# A minibinder against an Enterococcus ArsR family regulator

The target, an ArsR family transcriptional regulator from Enterococcus: MDKKTLTSFRECIPVFQALLDPHRQDIVALLSEKGRLTVKEIVAASPLSRSAISHHLQTLKTVGIVSATKIGTEQFYQLHLTDATKQLKLLVANLEEELEL

The starting minibinder, 71 residues long: SRSRALRMVASMIREMRTLIDAYMDLDDDDDDDDDDDDDDDDDDTSSSLAFKLAIAFALLPQVVIRVFLSS

Co-folded model of the target and the binder:
Amino acid sequence: MDKKTLTSFRECIPVFQALLDPHRQDIVALLSEKGRLTVKEIVAASPLSRSAISHHLQTLKTVGIVSATKIGTEQFYQLHLTDATKQLKLLVANLEEELEL
Amino acid sequence: SRSRALRMVASMIREMRTLIDAYMDLDDDDDDDDDDDDDDDDDDTSSSLAFKLAIAFALLPQVVIRVFLSS
């Protein structure tokens, strides 16, 4: 495996690690189904506490899976994978080159 | 066998490329001057692609491991 391929894969590791948690998987699925939701709405759809949901959302935001948008006094969360997908695009390009695709 | 494994990995990589291109094109598809947002109230397509990309991320270690074992 080429060094640059390994490096680009390591850059993707935080994203896939964030998605190994079943509670974070549930949040991603909910946002996929409902689109943009407030923290209150996410908590209402979950058995988890507000503080647990907030920590999961921050983890997803930090690795680039969700974004937060403030509308008036409310903060909304939505799927937004632009930065994570740029990392994936680099890895895929390196893999394509190694396999001569 | 090694050849079969490589063909499976190539197929997974092509699927990832397709998802990446679709997501990035949709994200950037607000090109020139057609800000006509009246047409599309419900844009669930971006969320569906985002979900598929999240799934692709979950499959990444298997893809990379198979490439590593093939080299």

Two binder helices lay against a largely helical, hydrophobic site. The first followed the target from Leu81 to Leu101; the second also reached target residues between Met1 and Ser32. All structures and binding outcomes here were computed, not measured. Each mutant was built on the incumbent, the best design so far. Replacements were always in the binder, and the residues they touched were the target's.

Mutant 1 changed isoleucine 20 to aspartate and methionine 24 to threonine. Ile20 had packed against Thr85, Leu88, Lys89 and Val92, and Met24 against Thr85 and Lys86. Predicted binding trailed the incumbent's by far, and no reliable complex emerged. Burying a charge against leucine and valine was probably costly, though the threonine may have contributed.

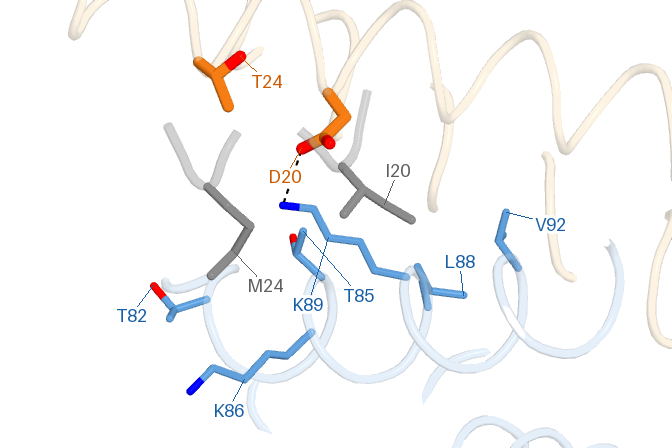
Isoleucine 20 to aspartate and methionine 24 to threonine near Thr85, Leu88, Lys89 and Val92, with old side chains gray, new ones orange and target residues blue. Only one of the repeated predictions is pictured each time, with dashes for its possible hydrogen bonds; the text goes by what most predictions agree on, which may be fewer bonds.

Mutant 2 changed aspartate 27 to glutamate and phenylalanine 57 to alanine. Asp27 had hydrogen-bonded to Thr82, while Phe57 touched Cys12, Val15, Leu81, Ala84 and Leu88. With both in place, modelled binding was stronger, making this the incumbent. Glu27 packed on Thr82, and Ala57 kept only Leu88. Some contacts lapsed elsewhere, but the binder's Phe51, Leu53 and Pro61 gained the target's Val28, Leu81 and Phe9, respectively. Removing the ring may have let the second helix settle, although neither replacement was tested alone.

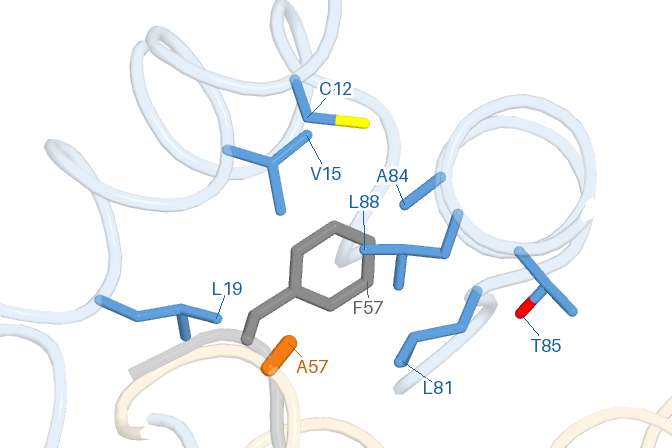
Phenylalanine 57 to alanine, with the target's Cys12, Val15, Leu81, Ala84 and Leu88.

Mutant 3 changed alanine 54, which touched Leu19, to serine, and proline 61, which touched Phe9 and Phe16, to leucine. Relative to the incumbent, it was predicted to bind far worse. Both kept their partners and Leu61 added the target's Leu20, but the binder's Leu53 and Phe68 lost contacts. Leucine may have shifted the helix, while serine brought a hydroxyl to a greasy spot.

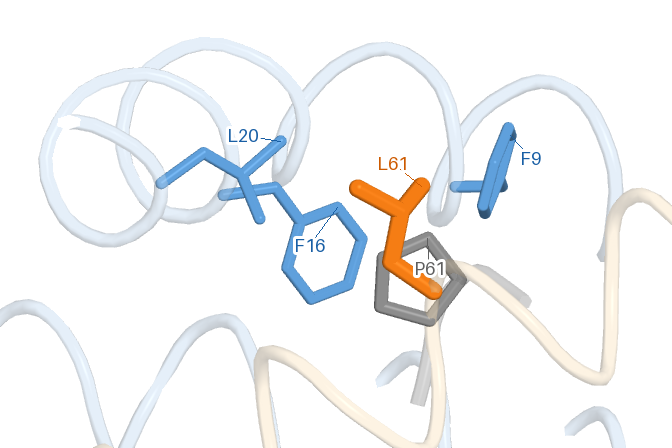
Proline 61 to leucine, with the target's Phe9, Phe16 and Leu20.

Mutant 4 changed leucine 6 to arginine and serine 70 to leucine, where neither original had a lasting target contact. The pair was expected to improve binding and was carried forward. Arg6 packed against Leu99 and hydrogen-bonded to its backbone, while Leu70 stayed clear of the target. Arginine's long reach and hydrogen-bond donors offered the likelier explanation.

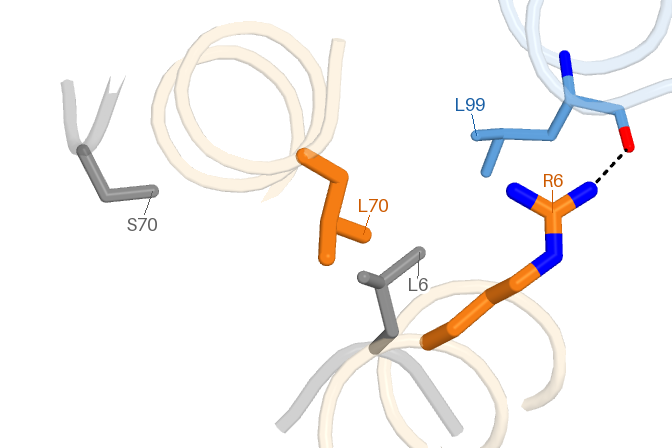
Leucine 6 to arginine and serine 70 to leucine, with the target's Leu99.

Mutant 5 changed arginine 6 to lysine, leucine 53 to glutamate and phenylalanine 68 to tyrosine. Arg6 had held Leu99, Leu53 had touched Leu81 and Thr85, and Phe68 had met Met1. Computed binding was much lower, with no dependable arrangement of the chains. A charge at the nonpolar contact of position 53 was the chief suspect.

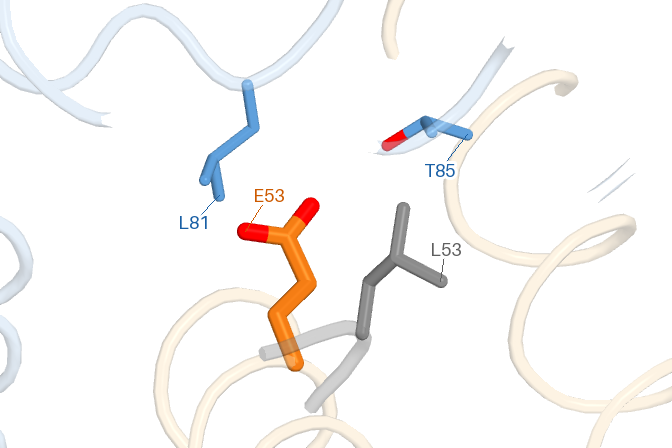
Leucine 53 to glutamate, with the target's Leu81 and Thr85.

Mutant 6 changed methionine 16 to phenylalanine, isoleucine 20 to aspartate and glutamate 27 to serine. Met16 and Ile20 had shared Leu88 and Val92, and Glu27 had hydrogen-bonded to Thr82. Given these replacements, expected binding was greatly diminished, and the binder's placement was uncertain. Aspartate 20 recurred from mutant 1, strengthening the suspicion that this patch disfavored charge.

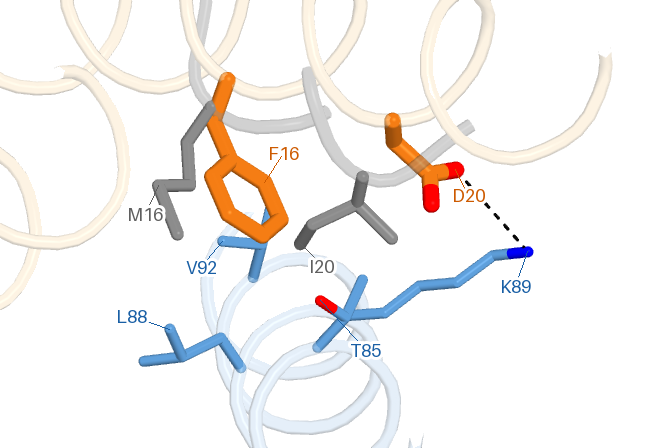
Isoleucine 20 to aspartate and methionine 16 to phenylalanine, with the target's Thr85, Leu88, Lys89 and Val92.

Mutant 7 changed phenylalanine 51 to leucine, leucine 60 to serine and valine 64 to alanine. Phe51 had covered Val28, Ala29 and Ser32; Leu60, Phe16 and Leu91; and Val64, Met1, Phe9, Leu91 and Leu95. Predicted binding fell far behind the incumbent's, without a trustworthy pose. Every replacement shrank a side chain, probably stripping too much hydrophobic surface from the second helix.

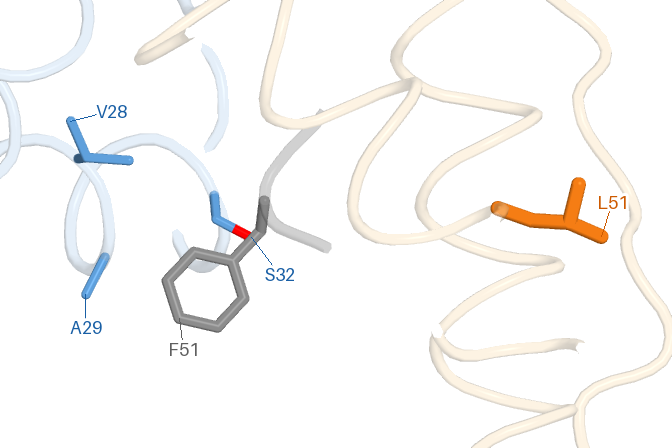
Phenylalanine 51 to leucine, laid onto the earlier design's pose, with the target's Val28, Ala29 and Ser32.

Mutant 8 changed arginine 17 to asparagine and alanine 57 to proline. Arg17 had formed a salt bridge with Glu96, close to the like-charged Lys89, and Ala57 had touched Leu88. With these in place, modelled binding was far weaker and no pose was convincing. Asparagine could not supply the salt bridge, and another proline may have distorted the second helix.

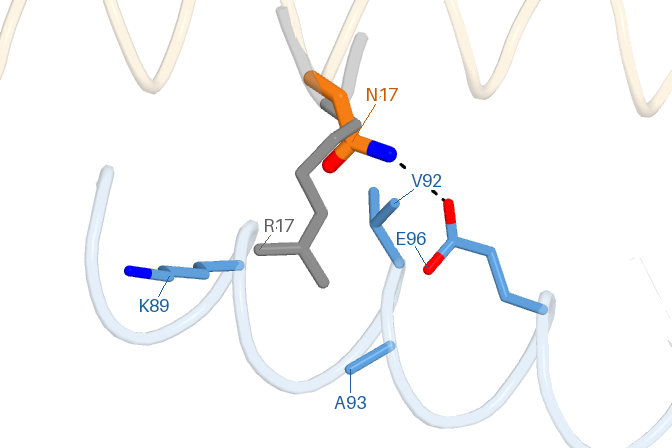
Arginine 17 to asparagine, with the target's Lys89, Val92, Ala93 and Glu96.

Mutant 9 changed tyrosine 23 to glutamine, serine 47 to glutamine and leucine 53 to tyrosine. Tyr23 had hydrogen-bonded to the Leu81 backbone and, like Leu53, packed on Leu81 and Thr85; Ser47 had touched Ser32. The prediction was for much worse binding than the incumbent's, with no credible complex. Losing one ring and crowding in another plausibly spoiled the packing around Leu81.

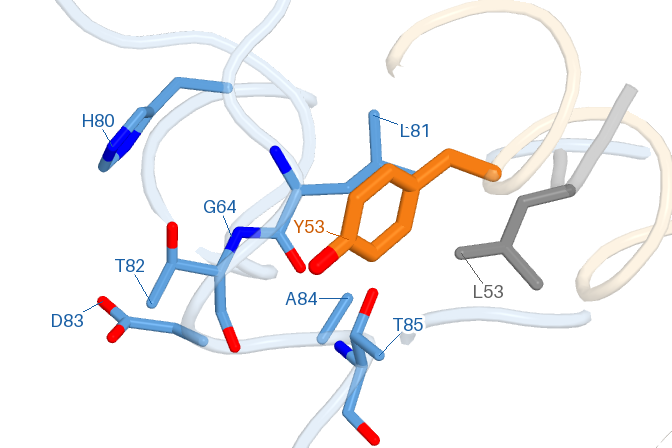
Leucine 53 to tyrosine, laid onto the earlier design's pose, with the target's Leu81, Thr82, Ala84 and Thr85.

Mutant 10 changed methionine 24, against Thr85, to leucine, and alanine 57, against Leu88, to aspartate. This was expected to weaken binding severely, and the docking remained unresolved. Aspartate facing a leucine, with little access to water, seemed the likelier cause.

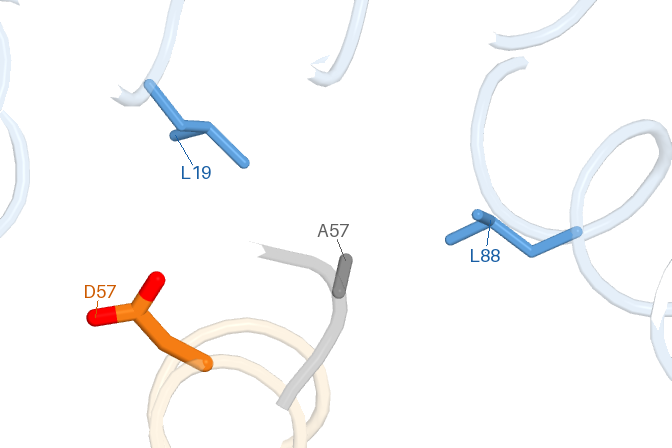
Alanine 57 to aspartate, laid onto the earlier design's pose, with the target's Leu19 and Leu88.

Mutant 11 changed isoleucine 20 to leucine and alanine 50 to valine. Ile20 had sat among Thr85, Leu88, Lys89 and Val92, and Ala50 against Leu79. Computed binding was lower. Leu20 kept those partners, Val50 added Leu81, and the binder's Asp21 formed a salt bridge with Lys89. However, the binder's Met16, Phe51 and Ala54 lost Leu88, Val28 and Leu19, respectively, suggesting that the altered shapes disturbed neighboring packing.

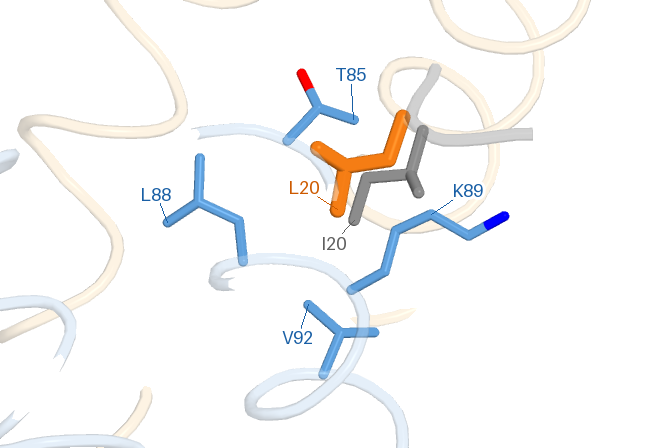
Isoleucine 20 to leucine, with the target's Thr85, Leu88, Lys89 and Val92.

Mutant 12 changed alanine 10, which touched Leu101, to lysine, and glutamate 27, hydrogen-bonded to Thr82, to alanine. Expected binding was essentially unaltered, so the incumbent stayed. Lys10 reached both Leu99 and Leu101, whereas Ala27 only grazed Thr82. Either the hydrogen bond mattered little or the gains offset its loss.

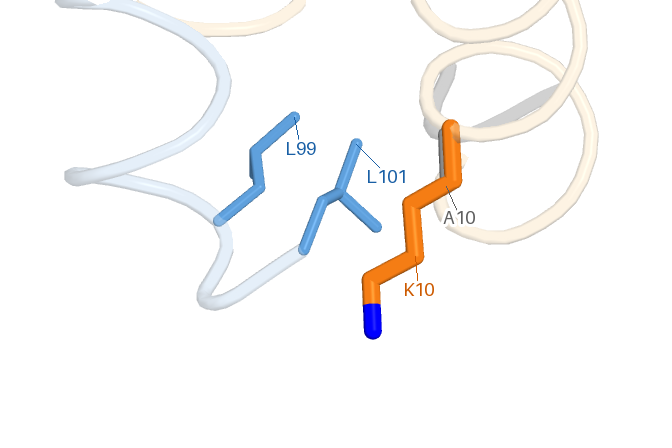
Alanine 10 to lysine, with the target's Leu99 and Leu101.

Mutant 13 changed alanine 50, against Leu79, to isoleucine, and phenylalanine 68, against Met1, to asparagine. Predicted binding trailed the incumbent's by a wide margin. Ile50 added Leu81 and Asn68 still touched Met1. As in mutant 11, the binder's Phe51 and Ala54 lost Val28 and Leu19, hinting that branching at 50 propped the helix away. Losing the ring at 68 may also have hurt.

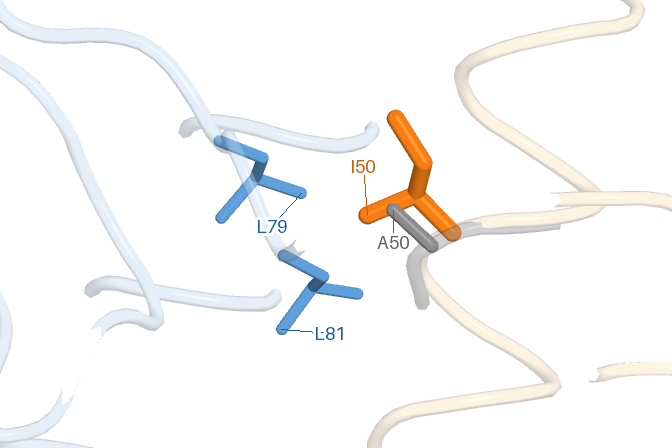
Alanine 50 to isoleucine, with the target's Leu79 and Leu81.

Mutant 14 changed serine 47 to aspartate, alanine 58 to valine and phenylalanine 68 to tyrosine. Ser47 had touched Ser32, Ala58 had brushed Leu19, and Phe68 had rested on Met1. With all three in place, modelled binding was stronger, giving a new incumbent. Asp47 added a backbone hydrogen bond to Ser32, Val58 packed on Leu19, and Tyr68 kept Met1. The added bond and a better-filled gap could both have helped. Tyrosine 68 was evidently tolerable, pointing to the other replacements in mutant 5.

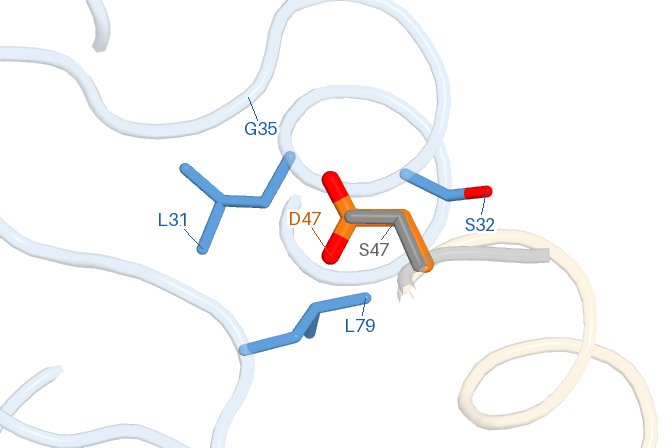
Serine 47 to aspartate, with the target's Leu31, Ser32, Gly35 and Leu79.

Mutant 15 changed valine 9, against Leu99, to leucine, and proline 61, against the target's Phe9 and Phe16, to glycine. It was predicted to bind worse than the incumbent. Leu9 kept Leu99, but Gly61 scarcely reached either ring, and the binder's Leu60 and Val64 lost contacts. Together with mutant 3, this suggested that proline fitted these rings better than a larger or smaller residue.

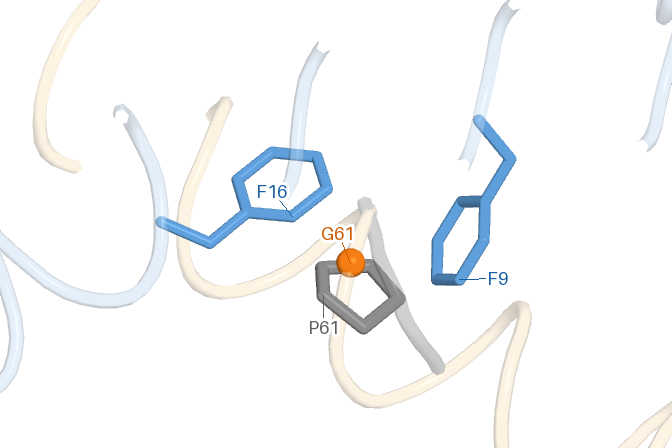
Proline 61 to glycine, with the target's Phe9 and Phe16.

Mutant 16 changed serine 3 to alanine and methionine 8 to alanine; neither original had a persistent target contact. This was expected to leave binding about as it was, and the incumbent stayed. The alanines also remained outside the interface, presumably explaining the indifference.

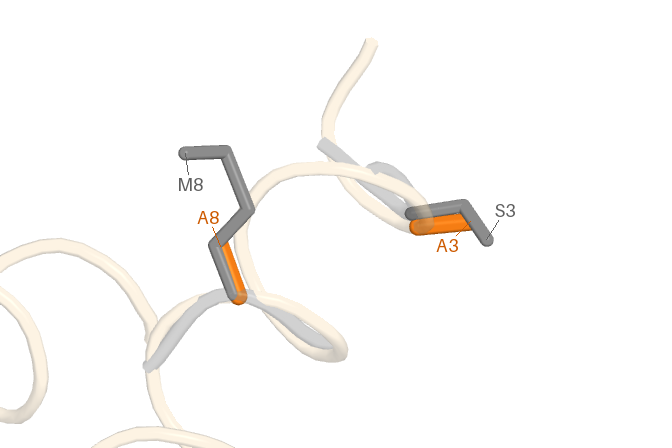
Serine 3 to alanine and methionine 8 to alanine, with no target residue near enough to draw.

Mutant 17 changed alanine 10, against Leu101, to lysine, and arginine 66, without a stable target contact, to glycine. Computed binding was lower. Lys10 kept Leu101 and Gly66 stayed clear of the target, but the binder's Arg6 lost its hydrogen bond, and Leu53 and Leu60 lost packing. Since lysine 10 was tolerated in mutant 12, glycine loosening the helix seemed the likelier cause.

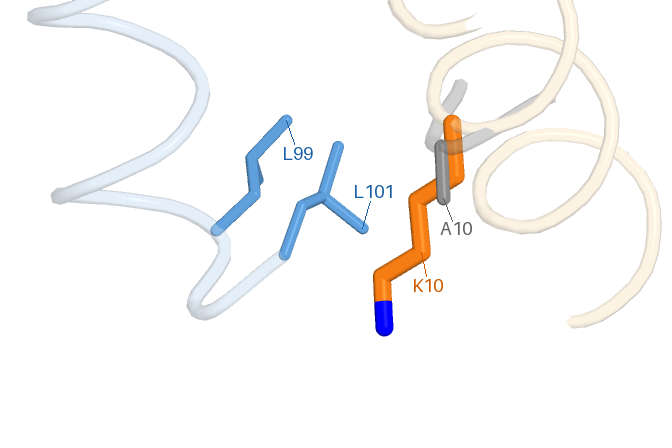
Alanine 10 to lysine, with the target's Leu99 and Leu101.

The best design was mutant 14, which retained the replacements from mutants 2 and 4 and was predicted to bind far better than the start.

Its sequence: SRSRARRMVASMIREMRTLIDAYMDLEDDDDDDDDDDDDDDDDDTSDSLAFKLAIAAVLLPQVVIRVYLLS

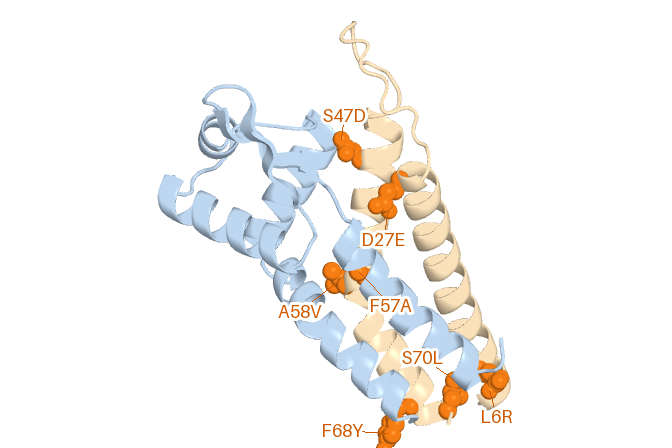
The final complex, with the target pale blue, the binder pale orange and side chains differing from the start as orange spheres.

The predictions favored a closely fitted hydrophobic interface with polar contacts at its margins, though grouped replacements left individual contributions uncertain. On the binder's first helix, they favored nonpolar Ile13, Met16 and Ile20 along the target's Leu88 to Leu95, Tyr23 at the target's Leu81, and arginines at 6 and 17 reaching the target's Leu99 backbone and Glu96.

On the second helix, they favored small alanines at 50, 54 and 57, aromatics at 51 and 68, and aliphatic residues at 53, 58, 60 and 64. Pro61 suited the target's Phe9 and Phe16, and Asp47 suited its Ser32.

They disfavored acidic residues at binder positions 20, 53 and 57, branching at 50, shrinking the large hydrophobic contacts together, and adding glycine or proline within the second helix. Extra contacts at one position did not ensure better predicted binding when its neighbors lost theirs.